The target is the DUF4375 domain-containing protein from Aneurinibacillus.

Target sequence: MAMFEEPDLLGVYCERRDKGHPEEYAFEITQKYMFNFFISNMNQLFAAEKAEVTDNMPPDEKAKLLYLKKASDREKLELIRRWYEDYKDSIYSSSGSFERAYMHRNSLLQNNEY

Starting minibinder sequence: EEEEEEEEEQRKLIAKALPKILEFLKDNPGSPEVVHLAFEILKIIFSAFNKDQKKTAYELASSFNNEDIKETLLKLLKKIS

Here is the predicted structure of the unmutated complex.
Amino acid sequence: MAMFEEPDLLGVYCERRDKGHPEEYAFEITQKYMFNFFISNMNQLFAAEKAEVTDNMPPDEKAKLLYLKKASDREKLELIRRWYEDYKDSIYSSSGSFERAYMHRNSLLQNNEY
Amino acid sequence: EEEEEEEEEQRKLIAKALPKILEFLKDNPGSPEVVHLAFEILKIIFSAFNKDQKKTAYELASSFNNEDIKETLLKLLKKIS
């Protein structure tokens, strides 16, 4: 949903490539990051039942927590399925897809320098 | 060193998630959607486990009342270990 932030997979990939790591390593780290993002979302979902809602919470955090606390088992299943499918989409992307995006970013930086 | 730090973070996340996923599976054993999704997720999680986590997972799986689910969990753990 819009209340859940999207992971910056390209940023993670580019950071590793900028440090001189090879494509295969940068891709592996990016996939691990997406896995951690997926698991973290599930942990937030499962923790929400007992989490305290406070008046001082940022409104977006408060809305997210209230949504998760009231989620039925069916709604929880749909959230987990969506996050799992996003994770699966990330691991079915080839390292070539991320490398092409990295090269594109680099060409934009070079064009801005001329 | 970065790899060890990333693996440690992943192990912490997995340790929090595993019992909750198993609880969700226990609560919905007759739902093919839940069972399928839970096993797909557990395959990924089990592959990231260290030896101590695999031992704990074996103990948890052995306590399952549903024999078909128990057998599948133990089979996954054995295949990955």
């Amino acid at each position: 949903m819009a209340m859940f932030e999207e992971p910056d997979l390209l940023g993670v990939y580019c950071e590793r490539r900028d440090k001189g790591h090879p494509e295969e390593y940068a891709f592996e780290i990016t996939q691990k990051y997406m896995f951690n993002f997926f698991i973290s979302n599930m942990n937030q979902l499962f923790a929400a039942e007992k989490a305290e809602v406070t008046d001082n919470m940022p409104p977006d955090e408060k809305a997210k927590l209230l949504y998760l606390k009231k989620a039925s088992d069916r709604e929880k299943l749909e959230l987990i399925r969506r996050w799992y499918e996003d994770y699966k989409d990330s691991i079915y992307s080839s390292s070539g897809s991320f490398e092409r995006a990295y090269m594109h970013r680099n060409s934009l930086l070079q064009n801005n320098e001329y | 060193e970065e790899e060890e730090e990333e693996e440690e973070e992943q192990r912490k996340l997995i340790a929090k998630a595993l019992p909750k996923i198993l609880e969700f599976l226990k609560d919905n054993p007759g739902s093919p959607e839940v069972v399928h999704l839970a096993f797909e997720i557990l395959k990924i999680i089990f592959s990231a486990f260290n030896k101590d986590q695999k031992k704990t997972a074996y103990e948890l799986a052995s306590s399952f009342n549903n024999e078909d689910i128990k057998e599948t969990l133990l089979k996954l753990l054995k295949k990955i270990s």

Every structure and outcome here is a computational prediction, untested by experiment.

Trial 1 makes L37M in the binder's second helix, and binding is expected to fall far below that of the parent, meaning the best design so far. The binder's Leu37 rests against the target's Leu77, Ile80, Arg81 and Tyr84, whereas the methionine variant cannot be placed on the target with confidence. Methionine is also hydrophobic, so its longer, more flexible shape may be the difficulty. The starting design remains the parent.

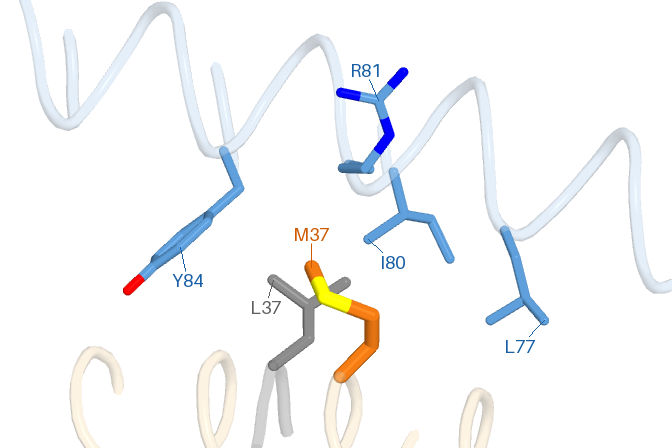
L37M, with the old side chain in gray, the new one in orange, and the target's Leu77, Ile80, Arg81 and Tyr84 in blue. Dashes in these pictures mark polar contacts in a single prediction; only those that persist from model to model count as bonds in the text.

Trial 2 applies K20D and N28D, a pair predicted to be highly detrimental to binding. In the parent, Lys20 of the first helix leans on the target's Phe46, and the loop residue Asn28 grazes the target's Asp73. The variant has no reliable bound arrangement. A short aspartate might cover Phe46 poorly, and another might repel Asp73, but the effects cannot be separated. Both mutations are dropped.

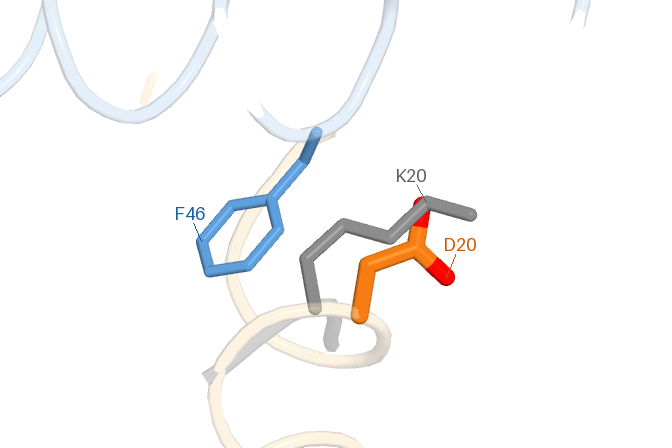
K20D beside the target's Phe46, with the variant laid onto the earlier design's pose.

Trial 3 makes L37E, and modelled binding moves upward. The binder's Glu37 keeps leucine's contact with the target's Leu77, gives up Ile80 and Tyr84, and forms a salt bridge with Arg81. It also lies against the target's Glu78 despite their like charges, while the binder's Glu40 gains contact with Arg81. Pairing with the arginine plausibly outweighs both the repulsion and the lost hydrophobic packing. L37E is carried forward.

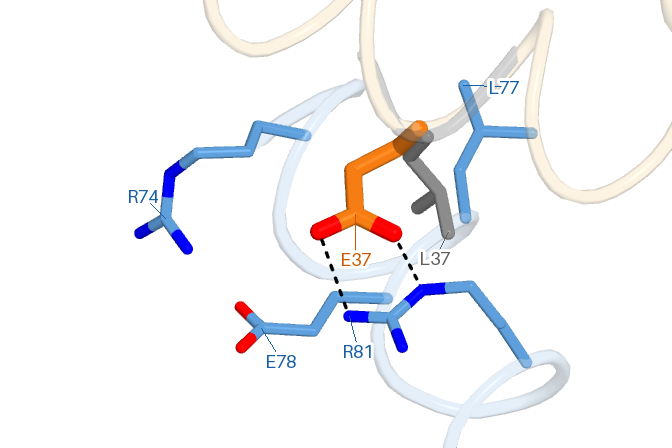
L37E among the target's Arg74, Leu77, Glu78 and Arg81, with the old binder laid onto the new pose.

Trial 4 makes E7D in the first helix, and predicted binding is essentially unchanged. Either acid at binder position 7 forms a salt bridge with the target's Lys32, so the shorter side chain apparently reaches far enough. The binder's Glu6 also comes to touch Lys32, without evident benefit. The parent stays as it is.

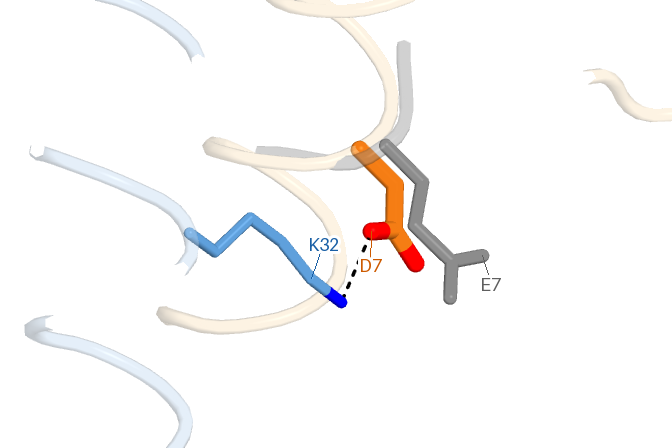
E7D next to the target's Lys32.

Trial 5 introduces E2I, and binding is expected to stay about level with the parent. Near the start of the binder's first helix, Glu2 forms salt bridges with the target's Arg16 and Lys19. Isoleucine instead sits against the target's Glu28 and Lys32. Charged residues have nonpolar stems, and packing against these may roughly repay the lost ion pairs. The mutation is not kept.

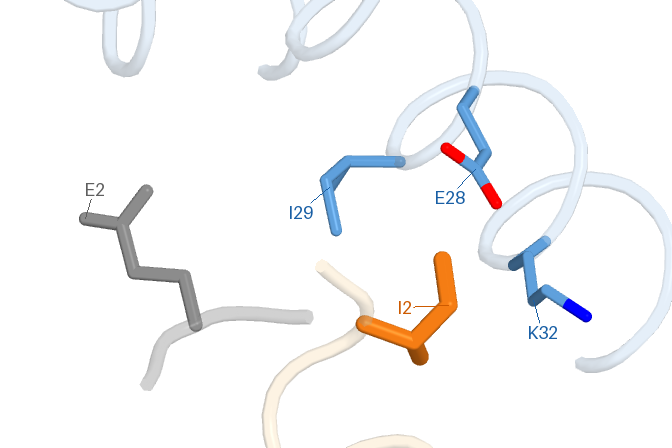
E2I with the target's Glu28, Ile29 and Lys32, the old binder laid onto the new pose.

Trial 6 combines E2I with Q10Y, which is predicted to be severely detrimental to binding. The parent's Gln10, in the first helix, touches the target's Phe35 and Asn36 and hydrogen bonds to the latter. No convincing complex emerges for the variant. Since E2I alone is neutral on this parent, suspicion falls on the tyrosine, whose ring may be too bulky for the site. The pair is discarded.

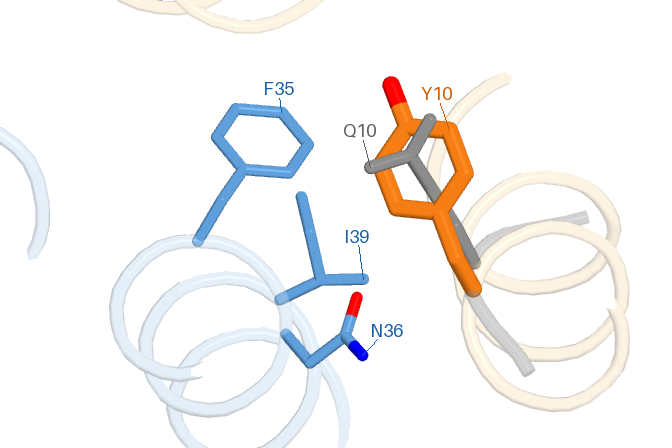
Q10Y near the target's Phe35, Asn36 and Ile39.

Trial 7 pairs Q10L with A48M, and computed binding moves sharply downward. The binder's Gln10 and Ala48 meet the target's Phe35 from the first and second helices, and after mutation the binder's placement is uncertain. Leucine's side chain cannot hydrogen bond to the target's Asn36, and methionine needs much more room than alanine. Either or both could be responsible, and neither is kept.

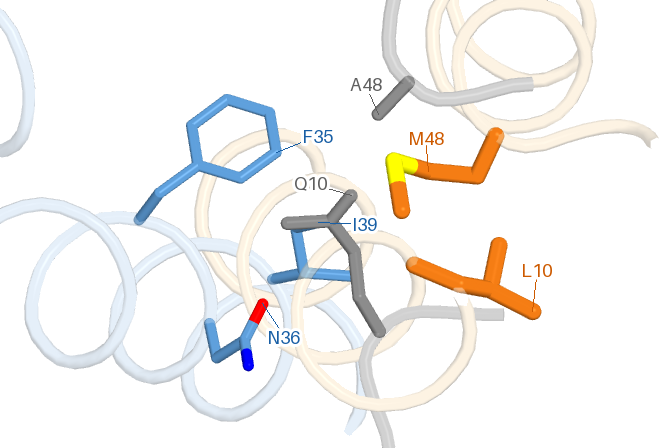
Q10L and A48M around the target's Phe35, Asn36 and Ile39, with the variant laid onto the earlier design's pose.

Trial 8 makes E6F in the first helix, and predicted binding is improved. The parent's Glu6 hydrogen bonds to the target's Asn36. Phenylalanine retains only the backbone hydrogen bond there, but settles against the target's Ile29, Lys32 and Tyr33. Burying this largely nonpolar patch is a likely source of the gain. The binder's Glu2 also acquires a hydrogen bond to the target's Tyr25 and contact with Ile29, while the binder's Gln10 loses its packing against Asn36. E6F joins L37E in the parent.

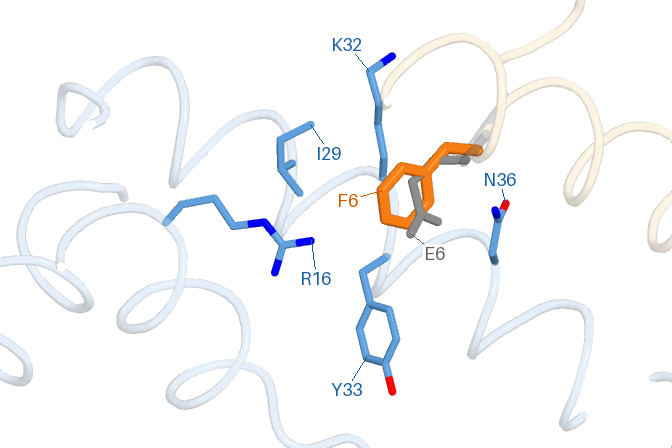
E6F with the target's Arg16, Ile29, Lys32, Tyr33 and Asn36.

Trial 9 makes E71K, and binding is expected to remain roughly level. Position 71, in the binder's fourth helix, has no persistent contact with the target as either glutamate or lysine, which probably explains why even a charge reversal matters so little. The parent is retained.

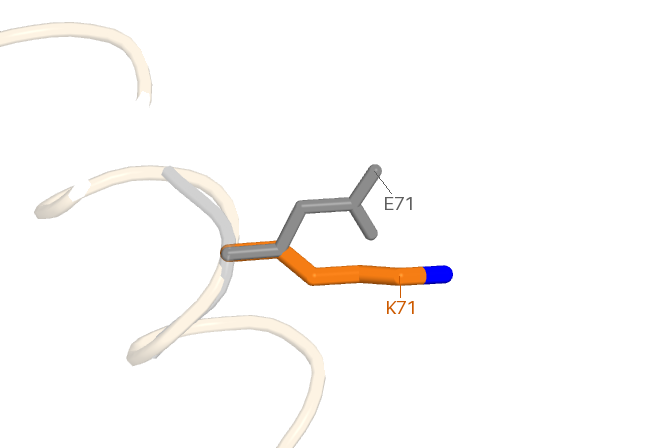
E71K, with no target residue close enough to be drawn.

Trial 10 applies E3D and L13N, both in the first helix, and the pair is predicted to be strongly detrimental to binding. The binder's Glu3 sits near the like-charged target residue Glu28, whereas Asp3 engages the target's Arg16, Tyr25 and Ile29. That looks attractive, but the binder's Glu2 loses those same interactions and ends up paired with the target's Lys19, close to its acidic Glu15.

Meanwhile, the parent's Leu13 lies across the target's Asn36, Ile39 and Ser40. Asparagine hydrogen bonds to Asn36 but packs only against Ile39. Poorer hydrophobic coverage may be costly, although the trial isolates neither mutation. Both are dropped.

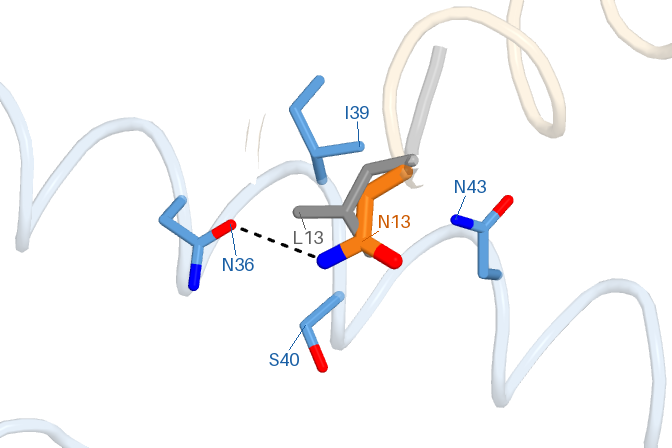
L13N among the target's Asn36, Ile39, Ser40 and Asn43.

Trial 11 makes K20S, and modelled binding moves downward. Serine still touches the target's Phe46 and removes a positive charge from near the target's Lys50. Elsewhere, the binder's Gln10 and Ile14 gain contacts, while its Ile41 loses touch with the target's Arg81. These changes do not clearly explain the decline, though lysine's long stem may cover the aromatic ring better. The parent keeps Lys20.

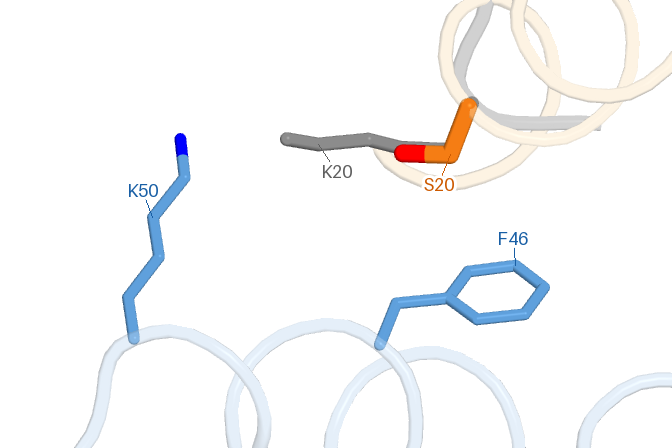
K20S beside the target's Phe46 and Lys50.

Trial 12 makes Q10F, and predicted binding is greatly impaired. The parent's Gln10 rests on the target's Phe35, so an aromatic partner might seem natural, yet the variant finds no dependable position on the target. As with tyrosine, a large, rigid ring may simply not fit, and here there is no accompanying mutation to blame. Gln10 stays.

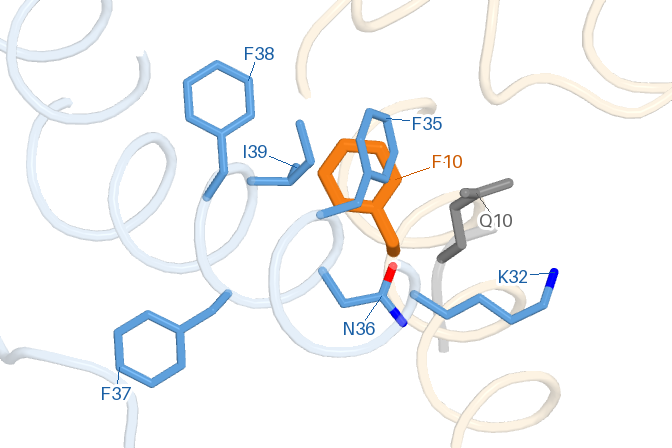
Q10F with the target's Lys32, Phe35, Asn36, Phe37, Phe38 and Ile39, the variant laid onto the earlier design's pose.

Trial 13 combines E7D and F24I in the first helix, and binding is expected to increase over the parent. In this parent Glu7 has no lasting target contact, and Asp7 restores the salt bridge with the target's Lys32. The binder's Ile24 meets the same target residues as the larger Phe24, namely Phe46, Asp73 and Leu77. One helical turn away, the binder's Lys20 trades its proximity to the target's Lys50 for a salt bridge with Glu49.

Better charge pairing may contribute to the gain. E7D is neutral in trial 4, but that parent already has the Lys32 bridge, so the credit cannot simply go to F24I. Both mutations are carried forward.

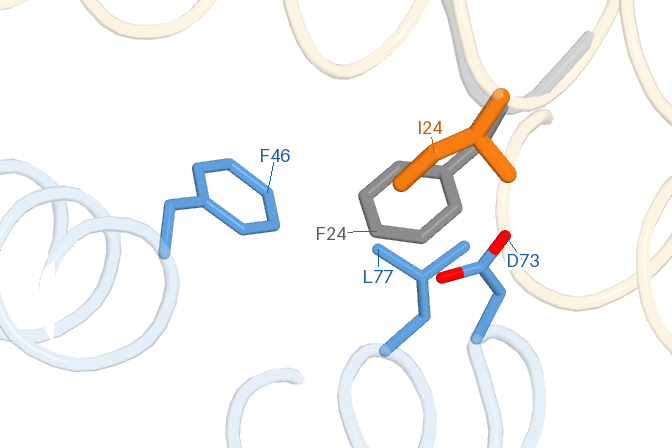
F24I against the target's Phe46, Asp73 and Leu77.

Trial 14 applies E2Y, which is predicted to be detrimental to binding. The binder's Glu2 has a salt bridge with the target's Arg16, a hydrogen bond to Tyr25 and contact with Ile29. Tyrosine offers only a hydrogen bond to the target's Lys19. Unlike isoleucine on an earlier parent, it seems to find no packing to offset the loss. The mutation is dropped.

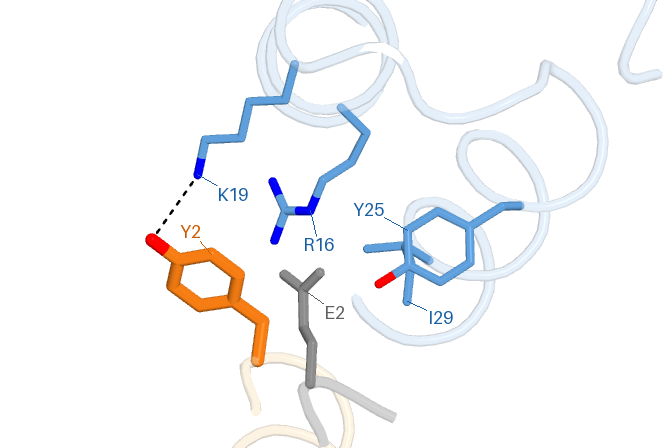
E2Y near the target's Arg16, Lys19, Tyr25 and Ile29.

Trial 15 makes E37M, and computed binding moves downward. Methionine lies along the target's Arg74, Leu77 and Glu78, relieving the repulsion from Glu78 but forfeiting the salt bridge with Arg81. Among other shifts, the binder's Glu40 also loses contact with Arg81. The result supports the inference that engaging this arginine is worth an unfavorable neighbor. The parent keeps Glu37.

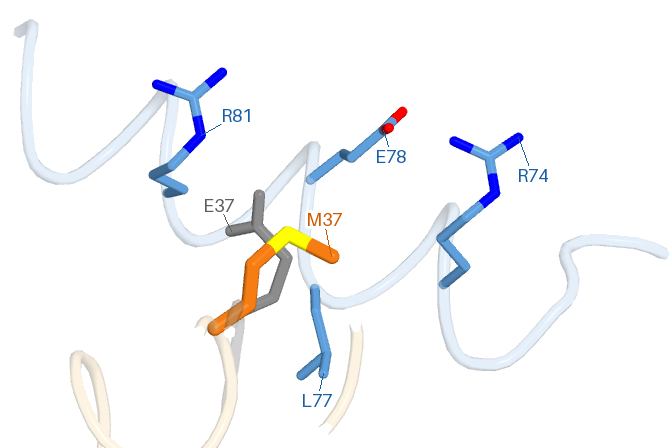
E37M among the target's Arg74, Leu77, Glu78 and Arg81.

Trial 16 makes Q10N, and predicted binding is about unchanged. Binder position 10 exchanges contact with the target's Phe35 for a hydrogen bond to Asn36, while the binder's Ile14 and Lys16 lose contact with the target's Phe35 and Asn43, respectively. Gains and losses appear to balance, suggesting that either amide suits this site. The parent is kept.

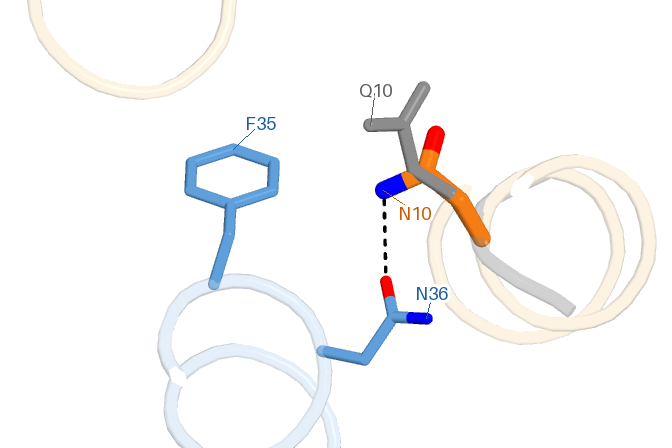
Q10N beside the target's Phe35 and Asn36.

The best design overall comes from trial 13. It carries E6F, E7D, F24I and L37E, has a confidently modelled interface, and is predicted to bind far better than the starting design.

Final sequence: EEEEEFDEEQRKLIAKALPKILEILKDNPGSPEVVHEAFEILKIIFSAFNKDQKKTAYELASSFNNEDIKETLLKLLKKIS

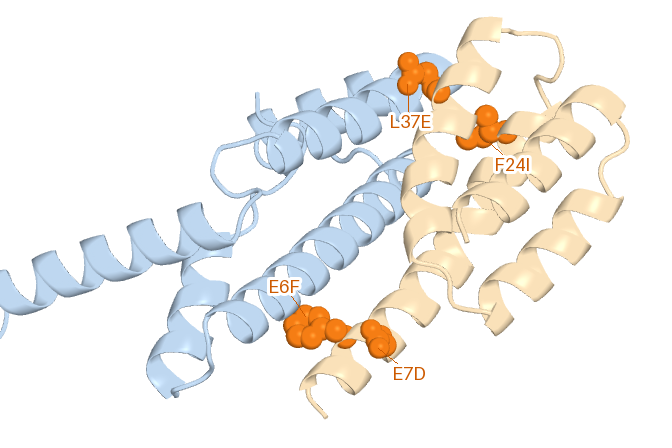
The whole final complex, with the target in pale blue, the binder in pale orange, and side chains that differ from the start as orange spheres.

Against this target, the predictions favor a binder whose first two helices present a hydrophobic center flanked by matched charges. In the center, the binder's Leu13, Ile14, Ile21, Ile41, Ile44, Ile45 and Ala48 cover the surface around the target's Phe35, Phe38, Ile39 and Met42, though none is tested on its own. Phenylalanine is favored over glutamate at binder position 6, facing the target's Ile29, Lys32 and Tyr33, and isoleucine suffices at position 24, facing its Phe46 and Leu77.

Among the charges, the predictions favor glutamate at binder position 37 for the target's Arg81, glutamate at position 2 for its Arg16, and lysine at position 20 for its Phe46 and Glu49. Aspartate at binder position 7 pairs with the target's Lys32, although a gain appears only alongside F24I. Position 10 does best with a modest amide, glutamine or asparagine.

The clearest things to avoid in the binder are an aromatic ring at position 10, methionine at 37, serine at 20 and tyrosine at 2. The pairs K20D with N28D, Q10L with A48M, and E3D with L13N are also predicted to weaken binding greatly, with the share of each mutation unresolved.